The target is an SRPBCC family protein from Carnobacterium.

Target sequence: MAIEQYKLQLNTPLMTVWDFISIPENWLPLLPDFIRLNQLSLTTYHVFLYLKLGPIDREVQLEFNIQLNKQTHSVDFTFHSTTGKVTGYGFLKADAPTTTTTNLTLAIEVKLSGKTGLLFKPALTSLKTSWSQETLNKLALLLNESEN

Starting binder sequence: HELSPDDSNFSRRSVRFLLRLLRRKLRRNNLSDEEVIRVLRRSKLFKNPDDFAVAFSGSPEEIEEFFYRNPRLLQQILLVIGEYVERRKRAAAQ

All structures and outcomes below were computed by a structure prediction model, and none has been tested at the bench.

The first candidate carried a single mutation, S11->D, in the loop just ahead of the binder's helix 1. In the starting design, S11 made two hydrogen bonds to the target's E25, one from its backbone and one from its side chain. The thing to know about S11->D is that it was predicted to weaken the interaction with the target, and by a large margin. D11 held no lasting contact with the target. Nearby, D7 came away from the target's R36, and S8 and N9 lost their hydrogen bonds to the backbones of L37 and Q39. The likely reason is charge: an aspartate here brings a second negative group towards E25, where serine was small and neutral. The starting design stayed the current lead.

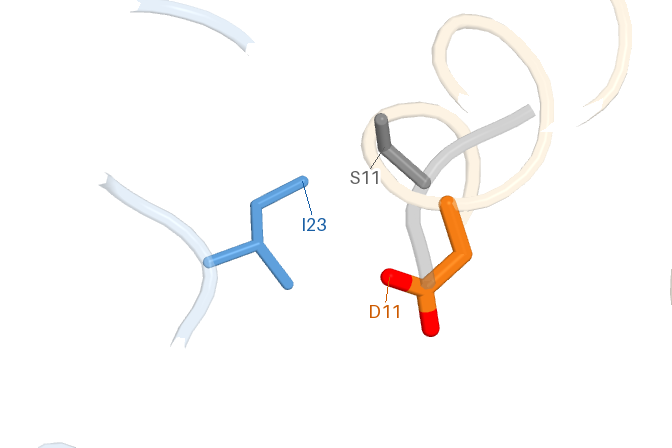
S11->D, with the old side chain in gray, the new one in orange and the target's I23 in blue, the old binder laid onto the new pose. Each close-up shows one of several predicted models, with close polar atoms joined by dashes; the description keeps to bonds found in a majority of the models.

The next candidate tested L18->A on helix 1. L18 rested against the target's F20, a greasy side chain against an aromatic ring. The way I saw it, L18->A was a predicted loss for binding, a plain one. A18 made no lasting contact with the target, and over on helix 5, Q75 lost its hydrogen bond to the backbone of N26. Alanine is probably just too short to cover F20. The current lead did not change.

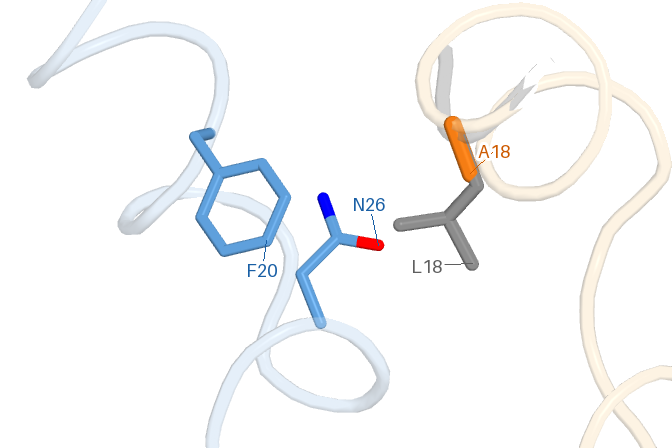
L18->A, with the target's F20 and N26 drawn.

Next came S14->T, near the start of helix 1. S14 sat against the target's E25 and hydrogen-bonded to N26. Under S14->T, predicted affinity for the target went down, and far down. T14 kept only slight contact with I23 and N26, and its hydrogen bond was gone. The loop before it suffered too: D7 left R36, and S8 and N9 lost their hydrogen bonds to the target's backbone. Q75 did gain contact with L30, which was evidently not enough. Threonine still has a hydroxyl, so the extra bulk is the likelier culprit. The starting design remained the current lead.

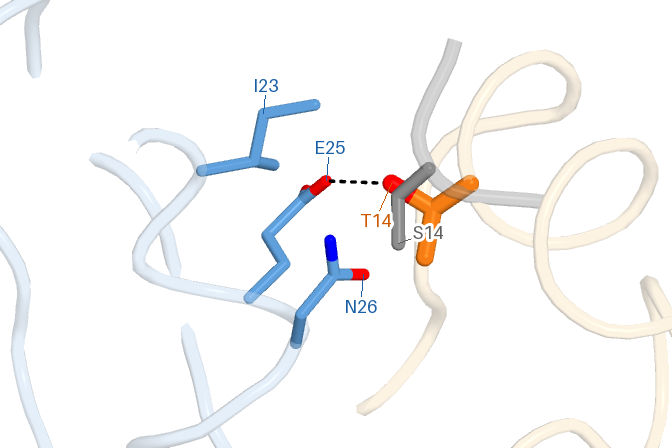
S14->T, with the target's I23, E25 and N26 drawn.

The same position was then given a much larger side chain, S14->H. The residue being replaced was again the serine that touched E25 and hydrogen-bonded to N26. The thing to know about S14->H is that it was predicted to weaken the interaction with the target, again by a large margin. H14 lay against I23 instead, leaving both E25 and N26. D7 lost R36, N9 lost its hydrogen bond to the backbone of Q39, and F10 lost its contact with P29. Size again seems the simplest explanation, since the spot appears to have little room for anything bigger than serine. The current lead stood.

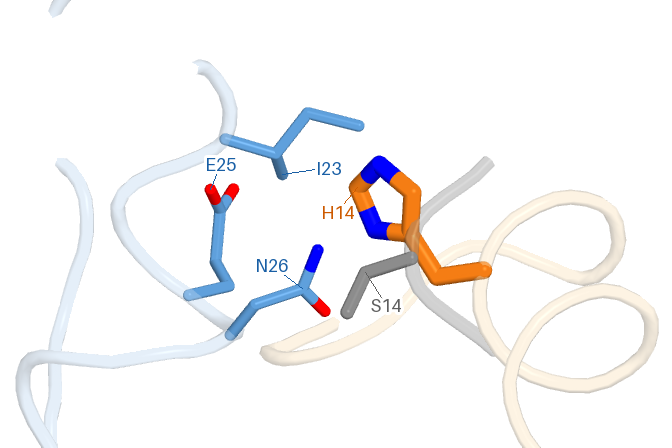
S14->H, with the target's I23, E25 and N26 drawn.

The next mutation was F17->M, one helix position before L18. F17 packed its ring against the target's D19 and F20. The way I saw it, F17->M was a predicted gain for binding, a plain one. M17 kept both of those contacts and added I23, while K89, near the end of helix 5, gained a hydrogen bond to S146. Methionine is as greasy as phenylalanine's role here demands but more flexible, which may let it reach F20 and I23 together. F17->M was carried forward, and the design containing it became the current lead.

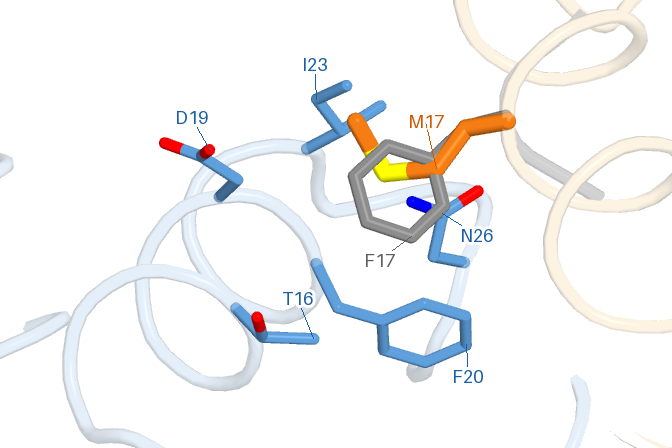
F17->M, with the target's T16, D19, F20, I23 and N26 drawn.

On that lead, the next candidate made K89->R near the end of helix 5. K89 touched S146, close to the target's C-terminus, and hydrogen-bonded to it. Under K89->R, predicted affinity for the target held steady. R89 lost the hydrogen bond and made only light contact with S146, E147 and N148. Both side chains are long and positively charged, so one probably stands in for the other at this edge of the interface. The mutation was not kept.

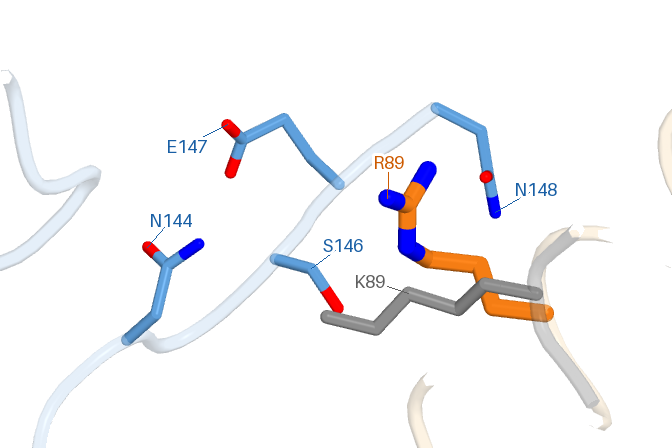
K89->R, with the target's N144, S146, E147 and N148 drawn.

Three mutations then went in together: D7->S in the N-terminal loop, L18->H on helix 1 and R90->A on helix 5. D7 lay against the target's R36, L18 covered F20, and R90 touched nothing on the target. The thing to know about D7->S, L18->H and R90->A is that together they were predicted to strengthen the interaction with the target, a plain improvement. S7 had only slight contact with N38. H18 stayed on F20 and reached N26 as well. S14 gained a hydrogen bond to E25, and Q75 exchanged P29 for L30, though S8 and N9 lost their hydrogen bonds to the target's backbone. Histidine's aromatic ring may suit F20, but the three mutations were not separated, so none can claim the gain. All three were carried forward in the new current lead.

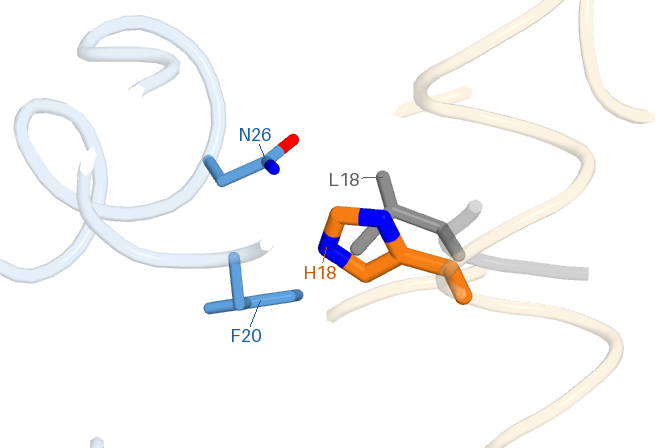
L18->H, with the target's F20 and N26 drawn.

The following candidate changed E2->R, close to the binder's N-terminus. E2 had no contact with the target. The way I saw it, E2->R was a non-event for predicted binding. R2 made no contact either, so even a full reversal of charge probably had nothing close enough to act on. The current lead stayed as it was.

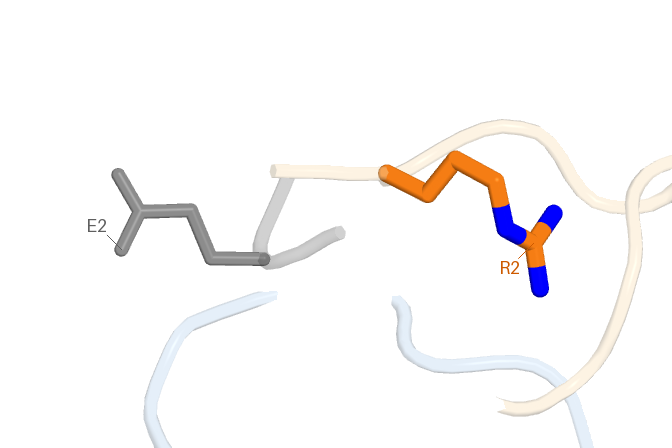
E2->R, the old binder laid onto the new pose, with no target residue close enough to draw.

Another set of three followed: S8->T in the N-terminal loop, F66->Y on helix 4 and K89->R on helix 5. S8 lightly touched the target's L37, F66 was away from the target, and K89 had loose contact with N144, S146 and E147. Under S8->T, F66->Y and K89->R, predicted affinity for the target held steady. T8 sat more firmly against L37, Y66 still touched nothing, and R89 kept only a light contact with S146. Threonine's extra methyl group may explain the closer fit on L37, but it brought no visible benefit in this combination. None of the three was kept.

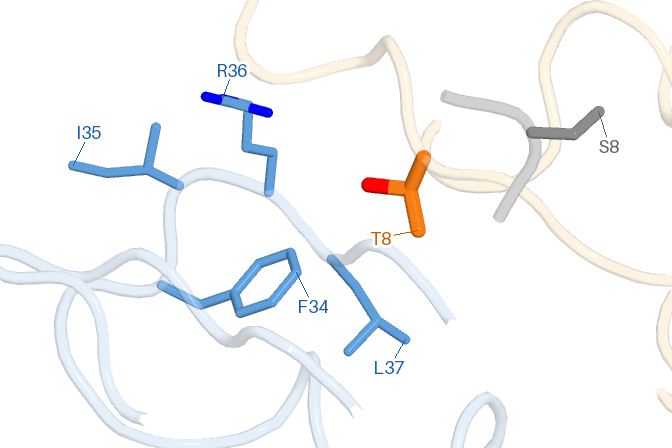
S8->T, the old binder laid onto the new pose, with the target's F34, I35, R36 and L37 drawn.

K89->R was next tried alone on the current lead. K89 still had only loose contact with N144, S146 and E147. The thing to know about K89->R is that it was predicted to leave the interaction with the target alone. R89 lightly touched N144 and S146, and R28 on helix 1 lost its contact with E145. Swapping one long, positive side chain for another again seems to matter little here. The lysine stayed in the current lead.

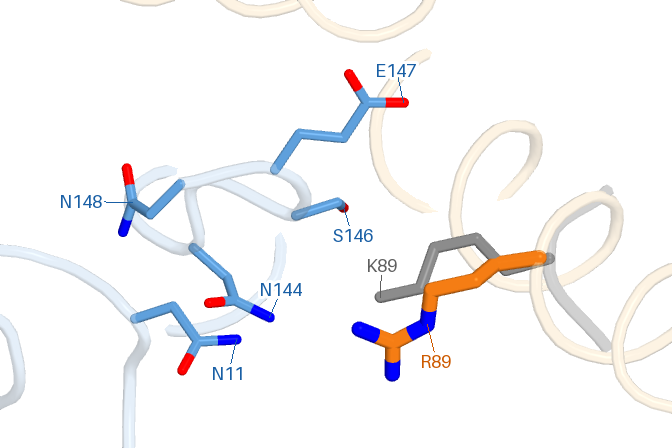
K89->R on the later lead, with the target's N11, N144, S146, E147 and N148 drawn.

The next candidate combined E2->A near the N-terminus, K25->Y on helix 1 and R88->I on helix 5. E2 and R88 had no contact with the target, whereas K25 reached across to hydrogen-bond with the backbones of L141 and N144. The way I saw it, E2->A, K25->Y and R88->I made a predicted loss for binding, and a large one. Y25 kept only a slight contact with L141, and both hydrogen bonds vanished. S14 also lost its hydrogen bond to E25. Losing lysine's long, charged reach is the likeliest cause, since the other two positions touched nothing, though the mutations were not tested apart. The current lead was unchanged.

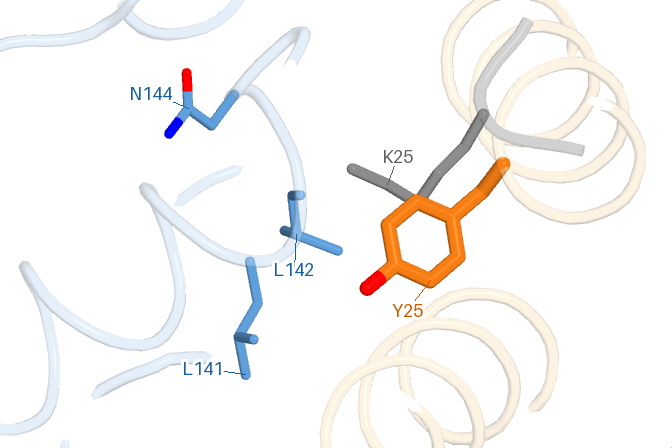
K25->Y, with the target's L141, L142 and N144 drawn.

K25 changed again in the next candidate, which carried S7->K in the N-terminal loop, K25->E on helix 1 and E83->Y on helix 5. S7 lightly touched N38, K25 held its two hydrogen bonds to the backbones of L141 and N144, and E83 lay against L141. Under S7->K, K25->E and E83->Y, predicted affinity for the target went down, by a large margin. K7 brushed L37 and N38, E25 of the binder touched nothing, and Y83 had only a weak hold on L141. Replacing lysine with a shorter side chain of opposite charge probably hurt, but E83->Y may have contributed. The current lead stood.

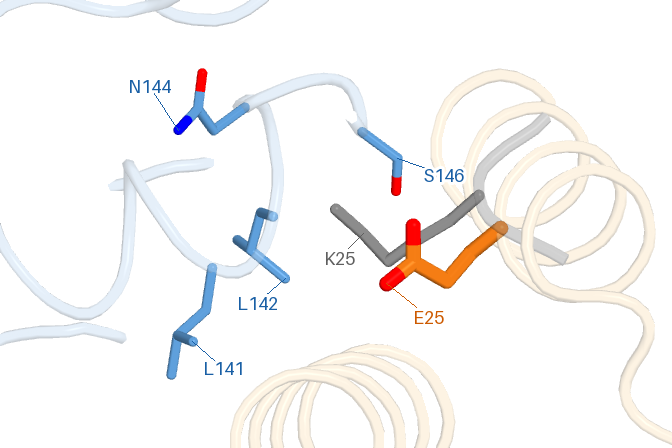
K25->E, with the target's L141, L142, N144 and S146 drawn.

P5->S came next, in the N-terminal loop. P5 had no contact with the target. The thing to know about P5->S is that it was predicted to leave the interaction with the target alone. S5 made no contact either, which fits a position away from the interface. The proline was retained.

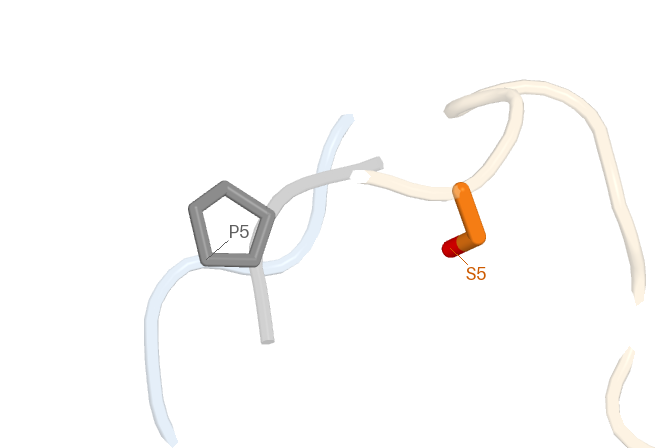
P5->S, the old binder laid onto the new pose, with no target residue close enough to draw.

Then H1->M, at the N-terminus, was combined with E86->R and K89->R on helix 5. H1 touched nothing, E86 was lightly placed by L141 and N144, and K89 by N144, S146 and E147. The way I saw it, H1->M, E86->R and K89->R were together a non-event for predicted binding. M1 found S41 and L42, L3 gained Q39, R86 kept a light touch on L141, and R89 settled against E147, its opposite in charge. The contacts do not show why these additions brought no gain. The current lead stayed in place.

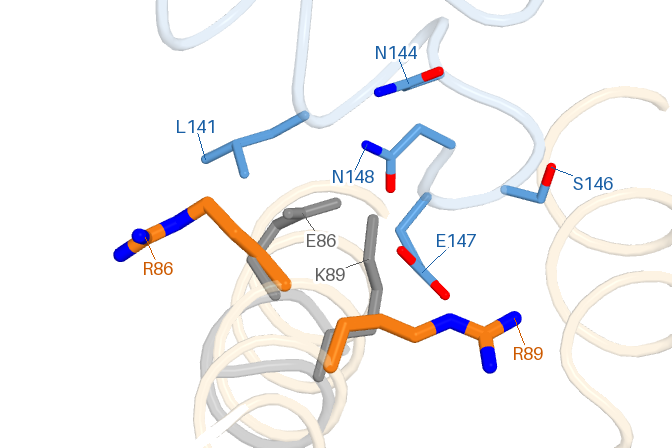
K89->R and E86->R, with the target's L141, N144, S146, E147 and N148 drawn.

The next mutation was L21->N, in the middle of helix 1. L21 packed against the target's F20 and L143. Under L21->N, predicted affinity for the target went down, a plain drop. N21 only grazed F20, L142 and L143. A polar side chain probably makes a poor partner for such greasy surroundings. The leucine stayed.

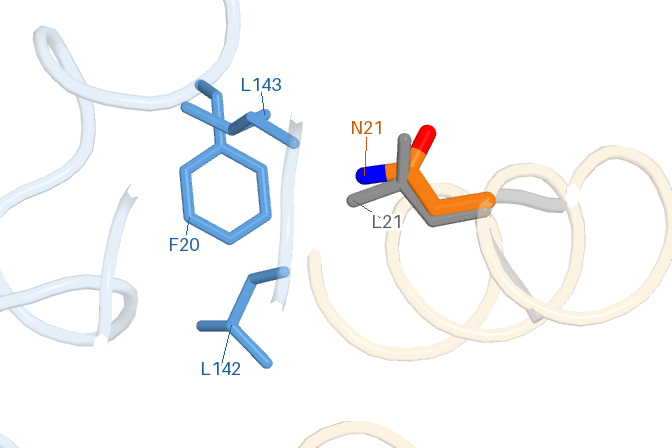
L21->N, with the target's F20, L142 and L143 drawn.

Another candidate joined N9->K in the N-terminal loop, N70->S in the loop before helix 5 and L78->I on helix 5. N9 lightly touched E25 and L37, N70 touched nothing, and L78 packed against L142. The thing to know about N9->K, N70->S and L78->I is that together they were predicted to strengthen the interaction with the target, a plain improvement. K9 kept a light touch on L37 alone, S70 remained clear of the target, and I78 held L142 just as leucine had. S8 regained its hydrogen bond to the backbone of L37, while S14 lost the one to E25. These small exchanges do not clearly explain the gain, and no single mutation can be credited. All three were carried forward.

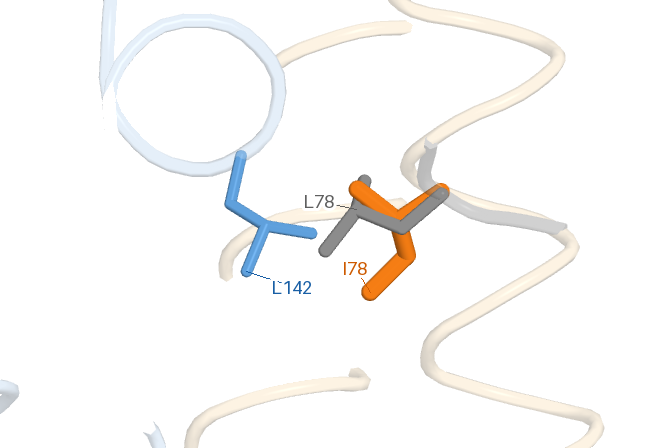
L78->I, with the target's L142 drawn.

No further candidate was run, so this lead was the overall best, predicted to bind far better than the starting design. It differs from the start by D7->S, N9->K, F17->M, L18->H, N70->S, L78->I and R90->A.

Final binder sequence: HELSPDSSKFSRRSVRMHLRLLRRKLRRNNLSDEEVIRVLRRSKLFKNPDDFAVAFSGSPEEIEEFFYRSPRLLQQIILVIGEYVERRKAAAAQ

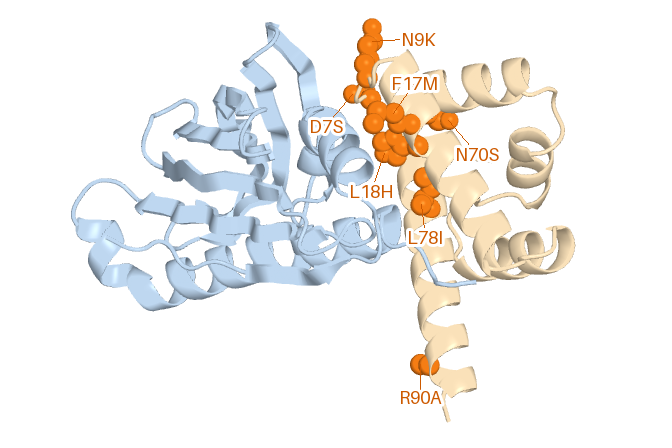
The whole final complex, target in pale blue and binder in pale orange, with the side chains that differ from the start as orange spheres.

The predictions favor a binder that lays helix 1 and helix 5 across the target's greasy patch. On helix 1, position 21 wants a greasy side chain against F20 and L143, and asparagine was a poor substitute. Position 17 favors methionine over phenylalanine. Position 18 needs enough side chain to cover F20: alanine fell short, while histidine appeared in an improved design, though not alone. On helix 5, I78 and L79 supply greasy contact with L142, and either leucine or isoleucine at 78 kept that contact.

Around this core, polar contacts need the right size and charge. Positions 11 and 14 favor small, neutral serine near E25 and N26; avoid an acid at 11 and anything bulkier at 14. Position 25 favors lysine, whose hydrogen bonds reach the backbones of L141 and N144. Both candidates that replaced it fell sharply, although other mutations came with them. R24 and R28 pair with the negative E145, a sensible match in charge that was never tested by mutation. Position 89 accepts lysine or arginine about equally, and changes at positions 2 and 5, away from the target, are predicted to matter little.